# Exploring a nanobody interface, swap by swap

The target is the KEOPS complex Pcc1-like subunit from Thermoprotei.

Target sequence: MYETKIIVKEIDERLIDTLYRSLLPEIMNPPNTKRSIAEIYRESDDITIIIRSKDLSSHRAALNTYLYLLNAVLSSINFLKSFHIDLDK

Starting nanobody, numbered sequentially rather than by an antibody scheme: DVQLVESGGGLVQAGGSLRVSCAASGRTRDILLSGWFRQAPGKEREFVAAIVWIVGSTYYADSVKGRFTISRDSAKNTVYLQMNSLKPEDTAVYYCAATNSFRRNKVPIEEGYKYWGQGTQVTVSS

All structures and binding outcomes here are computer predictions, not measurements.

## Contacts across the binder's loops

True or false: p.Tyr59Val, in the binder's CDR2 loop, strengthens binding to the target.

Prediction: False; binding gets weaker. Tyr59 only grazes target Met28, and the smaller valine finds no lasting contact. Binder Asp30 and Val55 also lose their packing against target Arg42 and Leu24, respectively, so the ring may help position other residues. The starting design remains the parent, the best so far, on which the next swap is made.

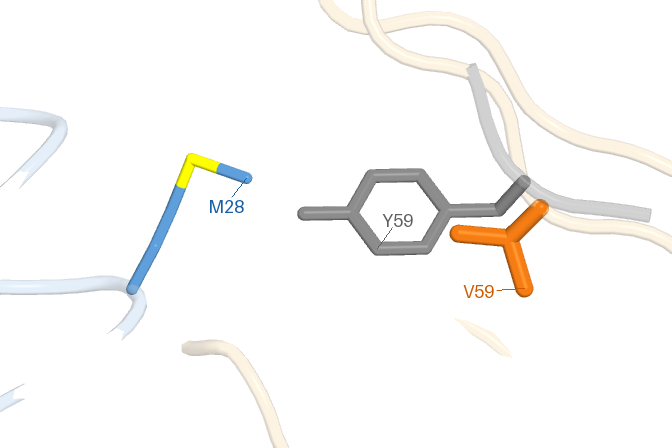
The p.Tyr59Val swap near target Met28, with the old side chain gray, the new one orange and the target blue. Throughout, dashed lines are the polar contacts of just the one model drawn; only those that persist from model to model count as bonds in the text.

How would binding shift if the binder took on p.Asp30Glu in CDR1?

Prediction: It would probably not shift. Both acids rest against target Glu43 and hydrogen-bond to the backbone of target Ser44. The longer glutamate gives up the salt bridge and packing with target Arg42, suggesting that these are dispensable. The parent keeps Asp30.

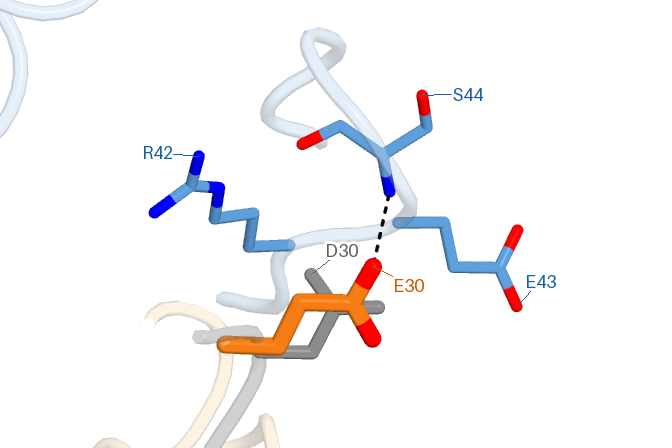
The p.Asp30Glu swap with target Arg42, Glu43 and Ser44.

Suppose p.Phe102Ile were introduced into the binder's CDR3. What would happen to binding?

Prediction: Probably little change at all. Phe102 lies against the target helix at Leu24, Ile27 and Met28. Isoleucine loses that packing but keeps the backbone hydrogen bond with target Ile40. New contacts, including binder Tyr59 with target Met28 and binder Arg103 with target Ile37, may compensate. The swap is not kept.

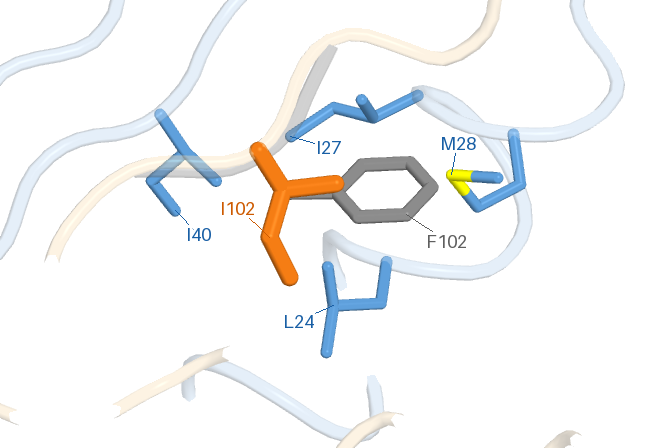
The p.Phe102Ile swap with target Leu24, Ile27, Met28 and Ile40.

True or false: p.Asn100Glu in CDR3 tightens binding.

Prediction: False; binding gets much weaker. Asn100 hydrogen-bonds to the backbone of target Arg42 through both its own backbone and its side chain. The glutamate design cannot be placed reliably on the target, perhaps because a carboxylate cannot donate a hydrogen bond as an amide does. Asn100 stays.

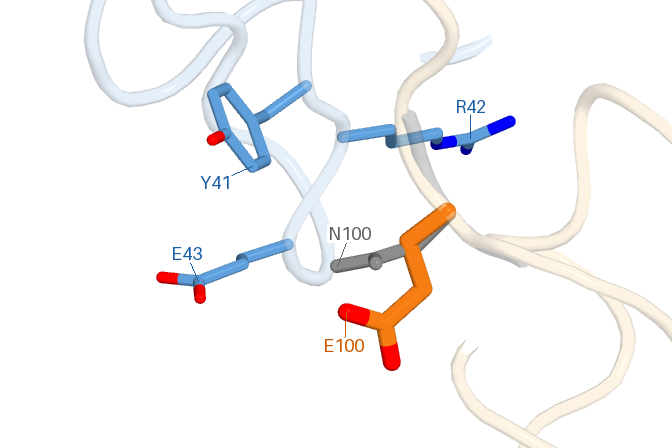
The p.Asn100Glu design laid onto the parent's pose, beside target Tyr41, Arg42 and Glu43.

How would binding respond to p.Phe102Val in CDR3?

Prediction: It would probably stay about the same. Valine no longer reaches target Ile27 or Met28, but still touches Leu24 and pairs with the Ile40 backbone. As with isoleucine, binder Tyr59 and Arg103 gain contacts, so a smaller hydrophobic residue seems tolerable. The parent is unchanged.

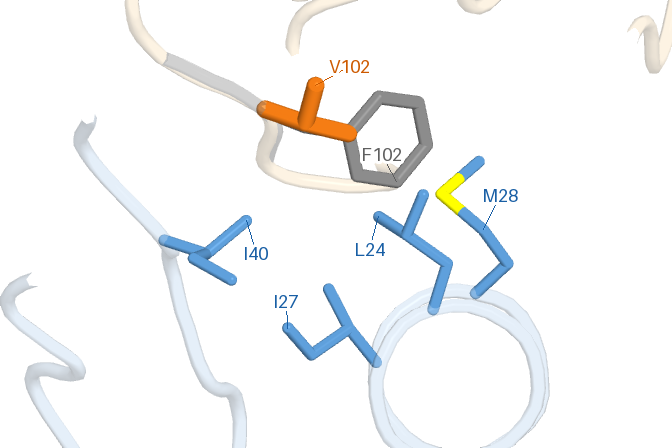
The p.Phe102Val swap with target Leu24, Ile27, Met28 and Ile40.

Suppose CDR1 carried p.Leu32Pro. What would happen to binding?

Prediction: It would probably weaken sharply. Leu32 spans the target's helix and strand, touching Tyr20 and Ile40. With proline, no trustworthy bound arrangement emerges. Proline has less reach and constrains the backbone, and either could be responsible. The swap is dropped.

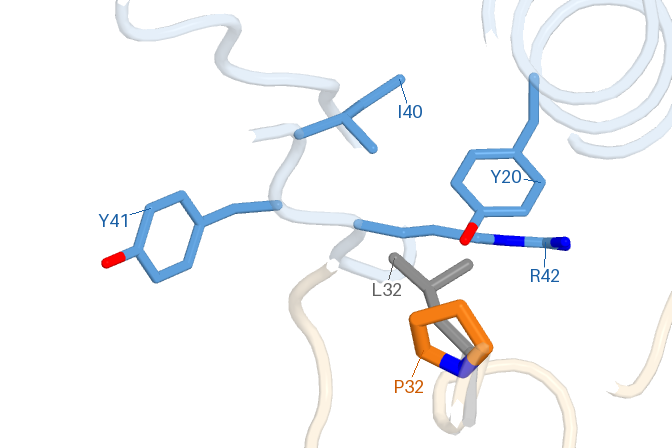
The p.Leu32Pro swap with target Tyr20, Ile40, Tyr41 and Arg42.

True or false: p.Arg29Lys in CDR1 improves binding.

Prediction: False; binding is essentially unchanged. Arg29 forms salt bridges with target Glu13 and Asp45, but also presses against the positively charged target Arg42. Lysine retains only the backbone hydrogen bond to Arg42, so lost attraction and relieved repulsion may cancel. Arg29 stays.

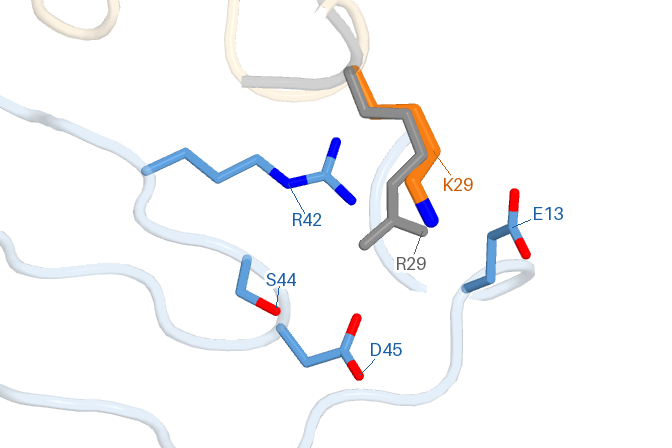
The p.Arg29Lys swap with target Glu13, Arg42, Ser44 and Asp45.

## Packing along the target's strand and helix

How would binding shift with p.Ser101Gly in CDR3?

Prediction: It would probably strengthen. Serine rests on target Tyr41, whereas glycine only brushes that residue and its neighbour Ile40. Meanwhile, binder Leu32 trades target Ile40 for Leu24. The contacts do not clearly explain the gain, though glycine's flexibility may ease the backbone pairing on either side of it. This design becomes the parent.

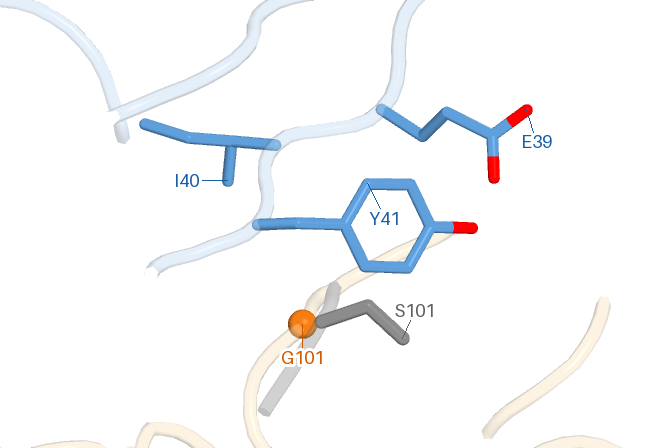
The p.Ser101Gly swap with target Glu39, Ile40 and Tyr41.

Suppose p.Leu32Val were introduced into this parent's CDR1. How would binding fare?

Prediction: It would probably weaken. Leucine now touches target Tyr20 and Leu24, while valine reaches only Tyr20. Binder Ile54 also loses contact with target Asp17. Valine is hydrophobic but seems too short to fill the space, and Leu32 stays.

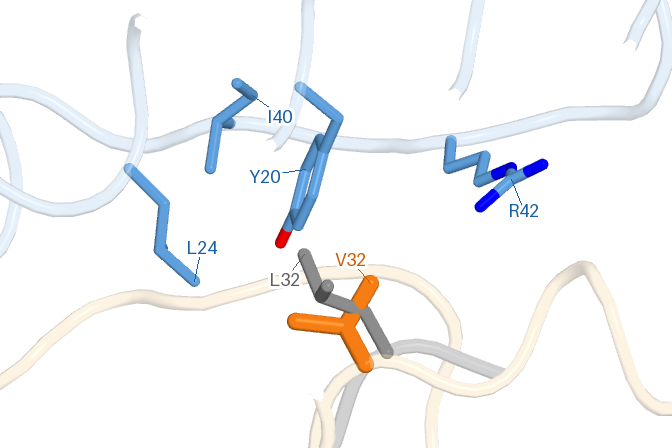
The p.Leu32Val swap with target Tyr20, Leu24, Ile40 and Arg42.

True or false: p.Ile54Ala in CDR2 strengthens binding.

Prediction: True, binding improves. Ile54 contacts the target helix at Asp17, Tyr20 and Arg21, with a backbone hydrogen bond to Arg21. Alanine keeps only the Tyr20 contact, while binder Asp30 regains packing against target Arg42. Less bulk here may let the binder settle better elsewhere. The new parent carries Ala54 and Gly101.

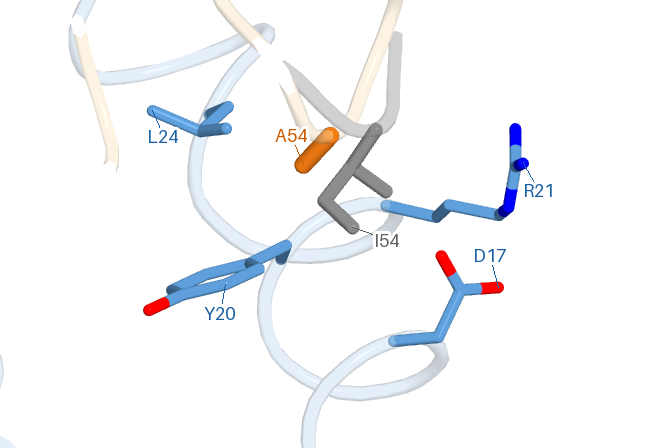
The p.Ile54Ala swap with target Asp17, Tyr20, Arg21 and Leu24.

## CDR3 across the target's helix, loop and strand

How would binding change if the binder took on p.Phe102Asp?

Prediction: It would likely weaken greatly. In this parent, Phe102 sits against target Ile27 and Met28 and pairs with the Ile40 backbone. The aspartate design has no dependable placement, plausibly because burying a charge against that nonpolar patch is costly. Phe102 stays.

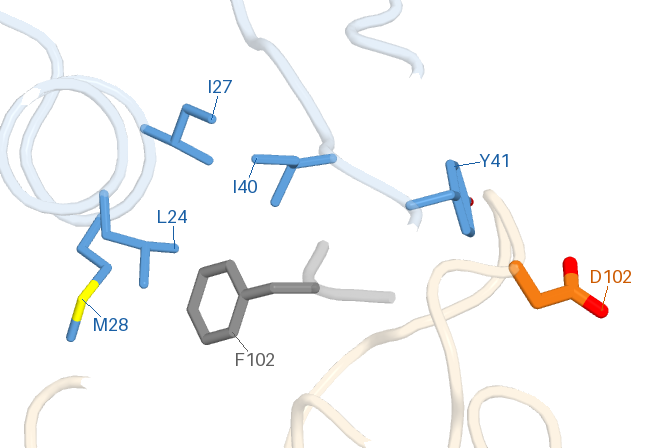
The p.Phe102Asp design laid onto the parent's pose, near target Leu24, Ile27, Met28 and Ile40.

Suppose the binder acquired p.Arg104Ile. What would happen to binding?

Prediction: It would probably become far weaker. Arg104 hydrogen-bonds to the backbone of target Met28 and lies along the target loop at Pro30 and Thr33. Isoleucine instead contacts target Ile27, Ala38, Ile40 and Tyr66, pairing with the Ala38 backbone, while binder Asp30 loses its salt bridge. The new contacts apparently cannot replace arginine's long, polar reach. The parent stands.

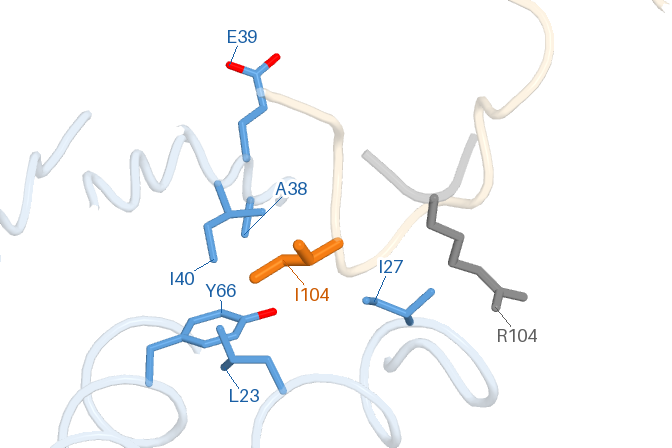
The p.Arg104Ile swap, with the parent laid onto the new pose, near target Ile27, Ala38, Ile40 and Tyr66.

True or false: p.Arg103Lys makes the binder hold more tightly.

Prediction: False; binding hardly changes. In this parent, Arg103 leans on target Glu39 and forms a salt bridge with it, but also sits near the positive target Arg52. Lysine reproduces both the attraction and the likely repulsion. It is not carried forward.

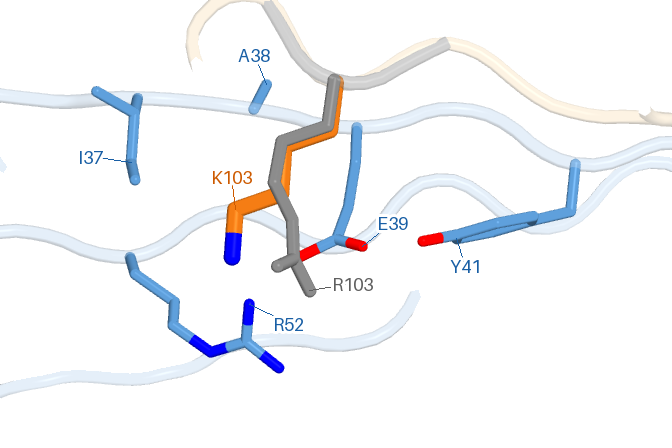
The p.Arg103Lys swap with target Ile37, Glu39, Tyr41 and Arg52.

How would binding shift with p.Phe102Asn in the binder?

Prediction: It would likely fall steeply. Asparagine keeps the backbone pairing with target Ile40 and adds a hydrogen bond to target Tyr20, but loses the packing against Ile27 and Met28. Isoleucine and valine lose that packing with little effect in the starting design, so polarity seems a likelier problem than size. Phe102 remains.

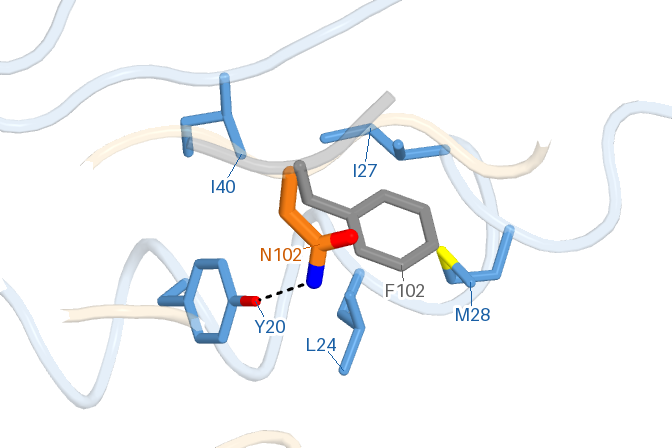
The p.Phe102Asn swap with target Tyr20, Ile27, Met28 and Ile40.

## The target's helix face and neighbouring strand

Suppose p.Leu32Ser were introduced into CDR1. What would binding do?

Prediction: It would probably weaken severely. Serine touches target Tyr20, as leucine does, and even hydrogen-bonds to it. However, binder Ala54 and Val55 lose their contacts with target Tyr20 and Leu24, respectively. A small polar group seems a poor substitute for hydrophobic bulk, and the swap is discarded.

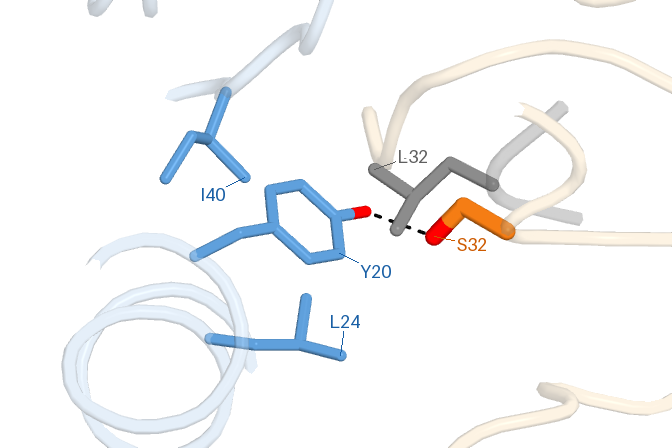
The p.Leu32Ser swap with target Tyr20, Leu24 and Ile40.

True or false: p.Asn100Tyr in CDR3 strengthens binding.

Prediction: False; binding gets far weaker. The backbone pairing with target Arg42 survives, but the side-chain hydrogen bond disappears, as does the bond from binder Asp30 to target Ser44. Together with the glutamate design, this suggests that the site suits a compact amide. Asn100 is retained.

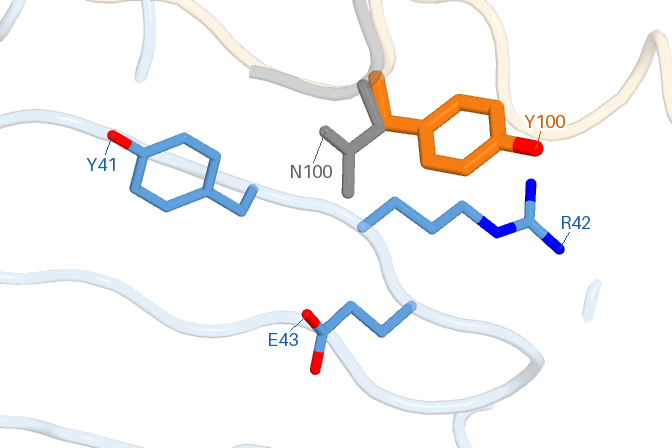
The p.Asn100Tyr swap with target Tyr41, Arg42 and Glu43.

How would binding respond to p.Tyr59Val now that the binder carries Ala54 and Gly101?

Prediction: It would likely weaken. Once more the light touch on target Met28 vanishes, and binder Asp30 stops packing against target Arg42. The repeat suggests a supporting role for Tyr59 that its direct contacts do not explain. The parent is unchanged.

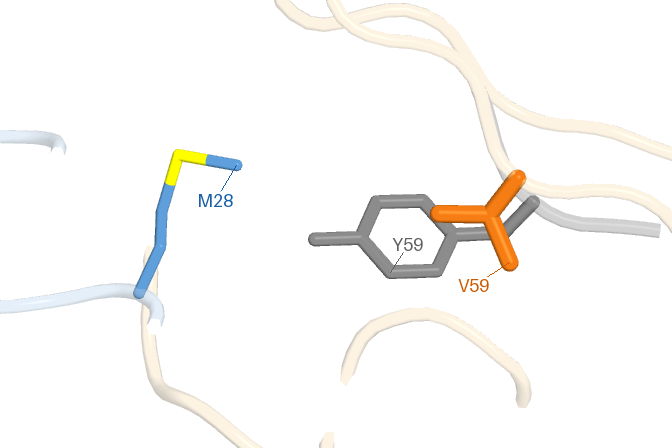
The p.Tyr59Val swap beside target Met28.

Suppose CDR1 took on p.Leu32Asp. What would happen to binding?

Prediction: It would probably be much weaker. Leucine nestles against target Tyr20, whereas the aspartate design yields no reliable complex to inspect. A short, charged side chain presumably fits this largely nonpolar surface poorly. Leu32 stays.

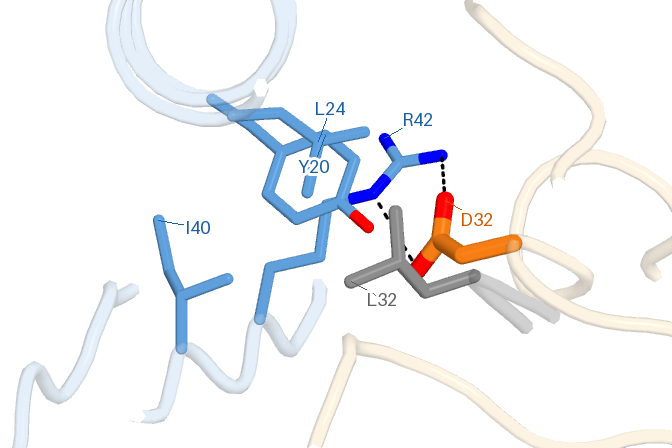
The p.Leu32Asp swap with target Tyr20, Leu24, Ile40 and Arg42.

True or false: p.Arg103Asn in CDR3 strengthens binding.

Prediction: True, binding improves. Asparagine still rests against target Glu39, with a hydrogen bond replacing the salt bridge, and no longer puts a positive charge near target Arg52. Since lysine keeps the charge and brings no gain, relief of repulsion is a plausible cause. The swap is kept.

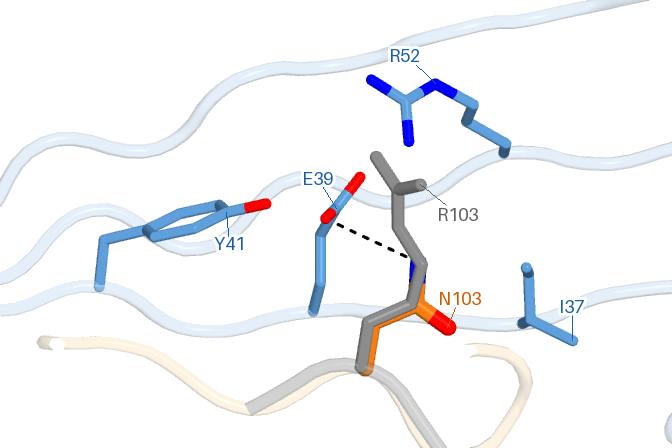
The p.Arg103Asn swap with target Ile37, Glu39, Tyr41 and Arg52.

## The whole interface

The best design combines p.Ile54Ala, p.Ser101Gly and p.Arg103Asn. Its interface is modelled with confidence, and its predicted binding is far better than that of the starting nanobody.

Final sequence: DVQLVESGGGLVQAGGSLRVSCAASGRTRDILLSGWFRQAPGKEREFVAAIVWAVGSTYYADSVKGRFTISRDSAKNTVYLQMNSLKPEDTAVYYCAATNGFNRNKVPIEEGYKYWGQGTQVTVSS

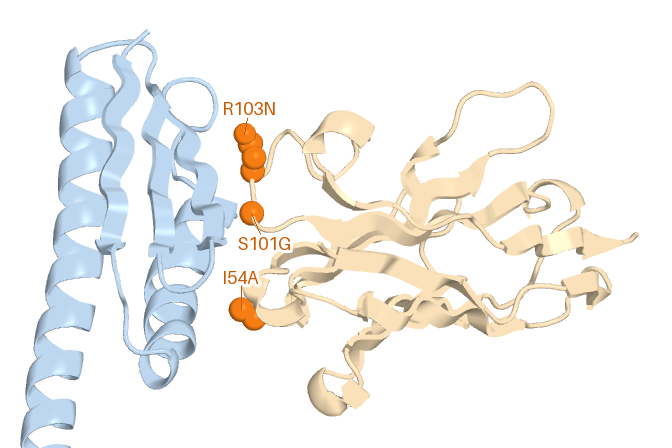
The final complex, with the target pale blue, the binder pale orange and side chains that differ from the start as orange spheres.

The predictions favor a binder that pairs its CDR3 backbone with the target strand at Ile40 and Arg42 while covering the target helix from Tyr20 to Met28 with hydrophobic side chains. On the binder, that means leucine at 32, asparagine at 100 and a nonpolar residue at 102, where phenylalanine, isoleucine and valine fare alike in the starting design. Binder Arg104, reaching the target loop, and Tyr59 are also worth keeping, while positions 29 and 30 tolerate the charge-preserving swaps tried.

Elsewhere on the binder, the predictions favor smaller, neutral residues: alanine at 54, glycine at 101 and asparagine at 103, near the target's oppositely charged Glu39 and Arg52. They disfavor shorter or polar residues and proline at binder position 32, valine at 59, glutamate or tyrosine at 100, polar or charged side chains at 102, and isoleucine at 104, even when such swaps add new contacts.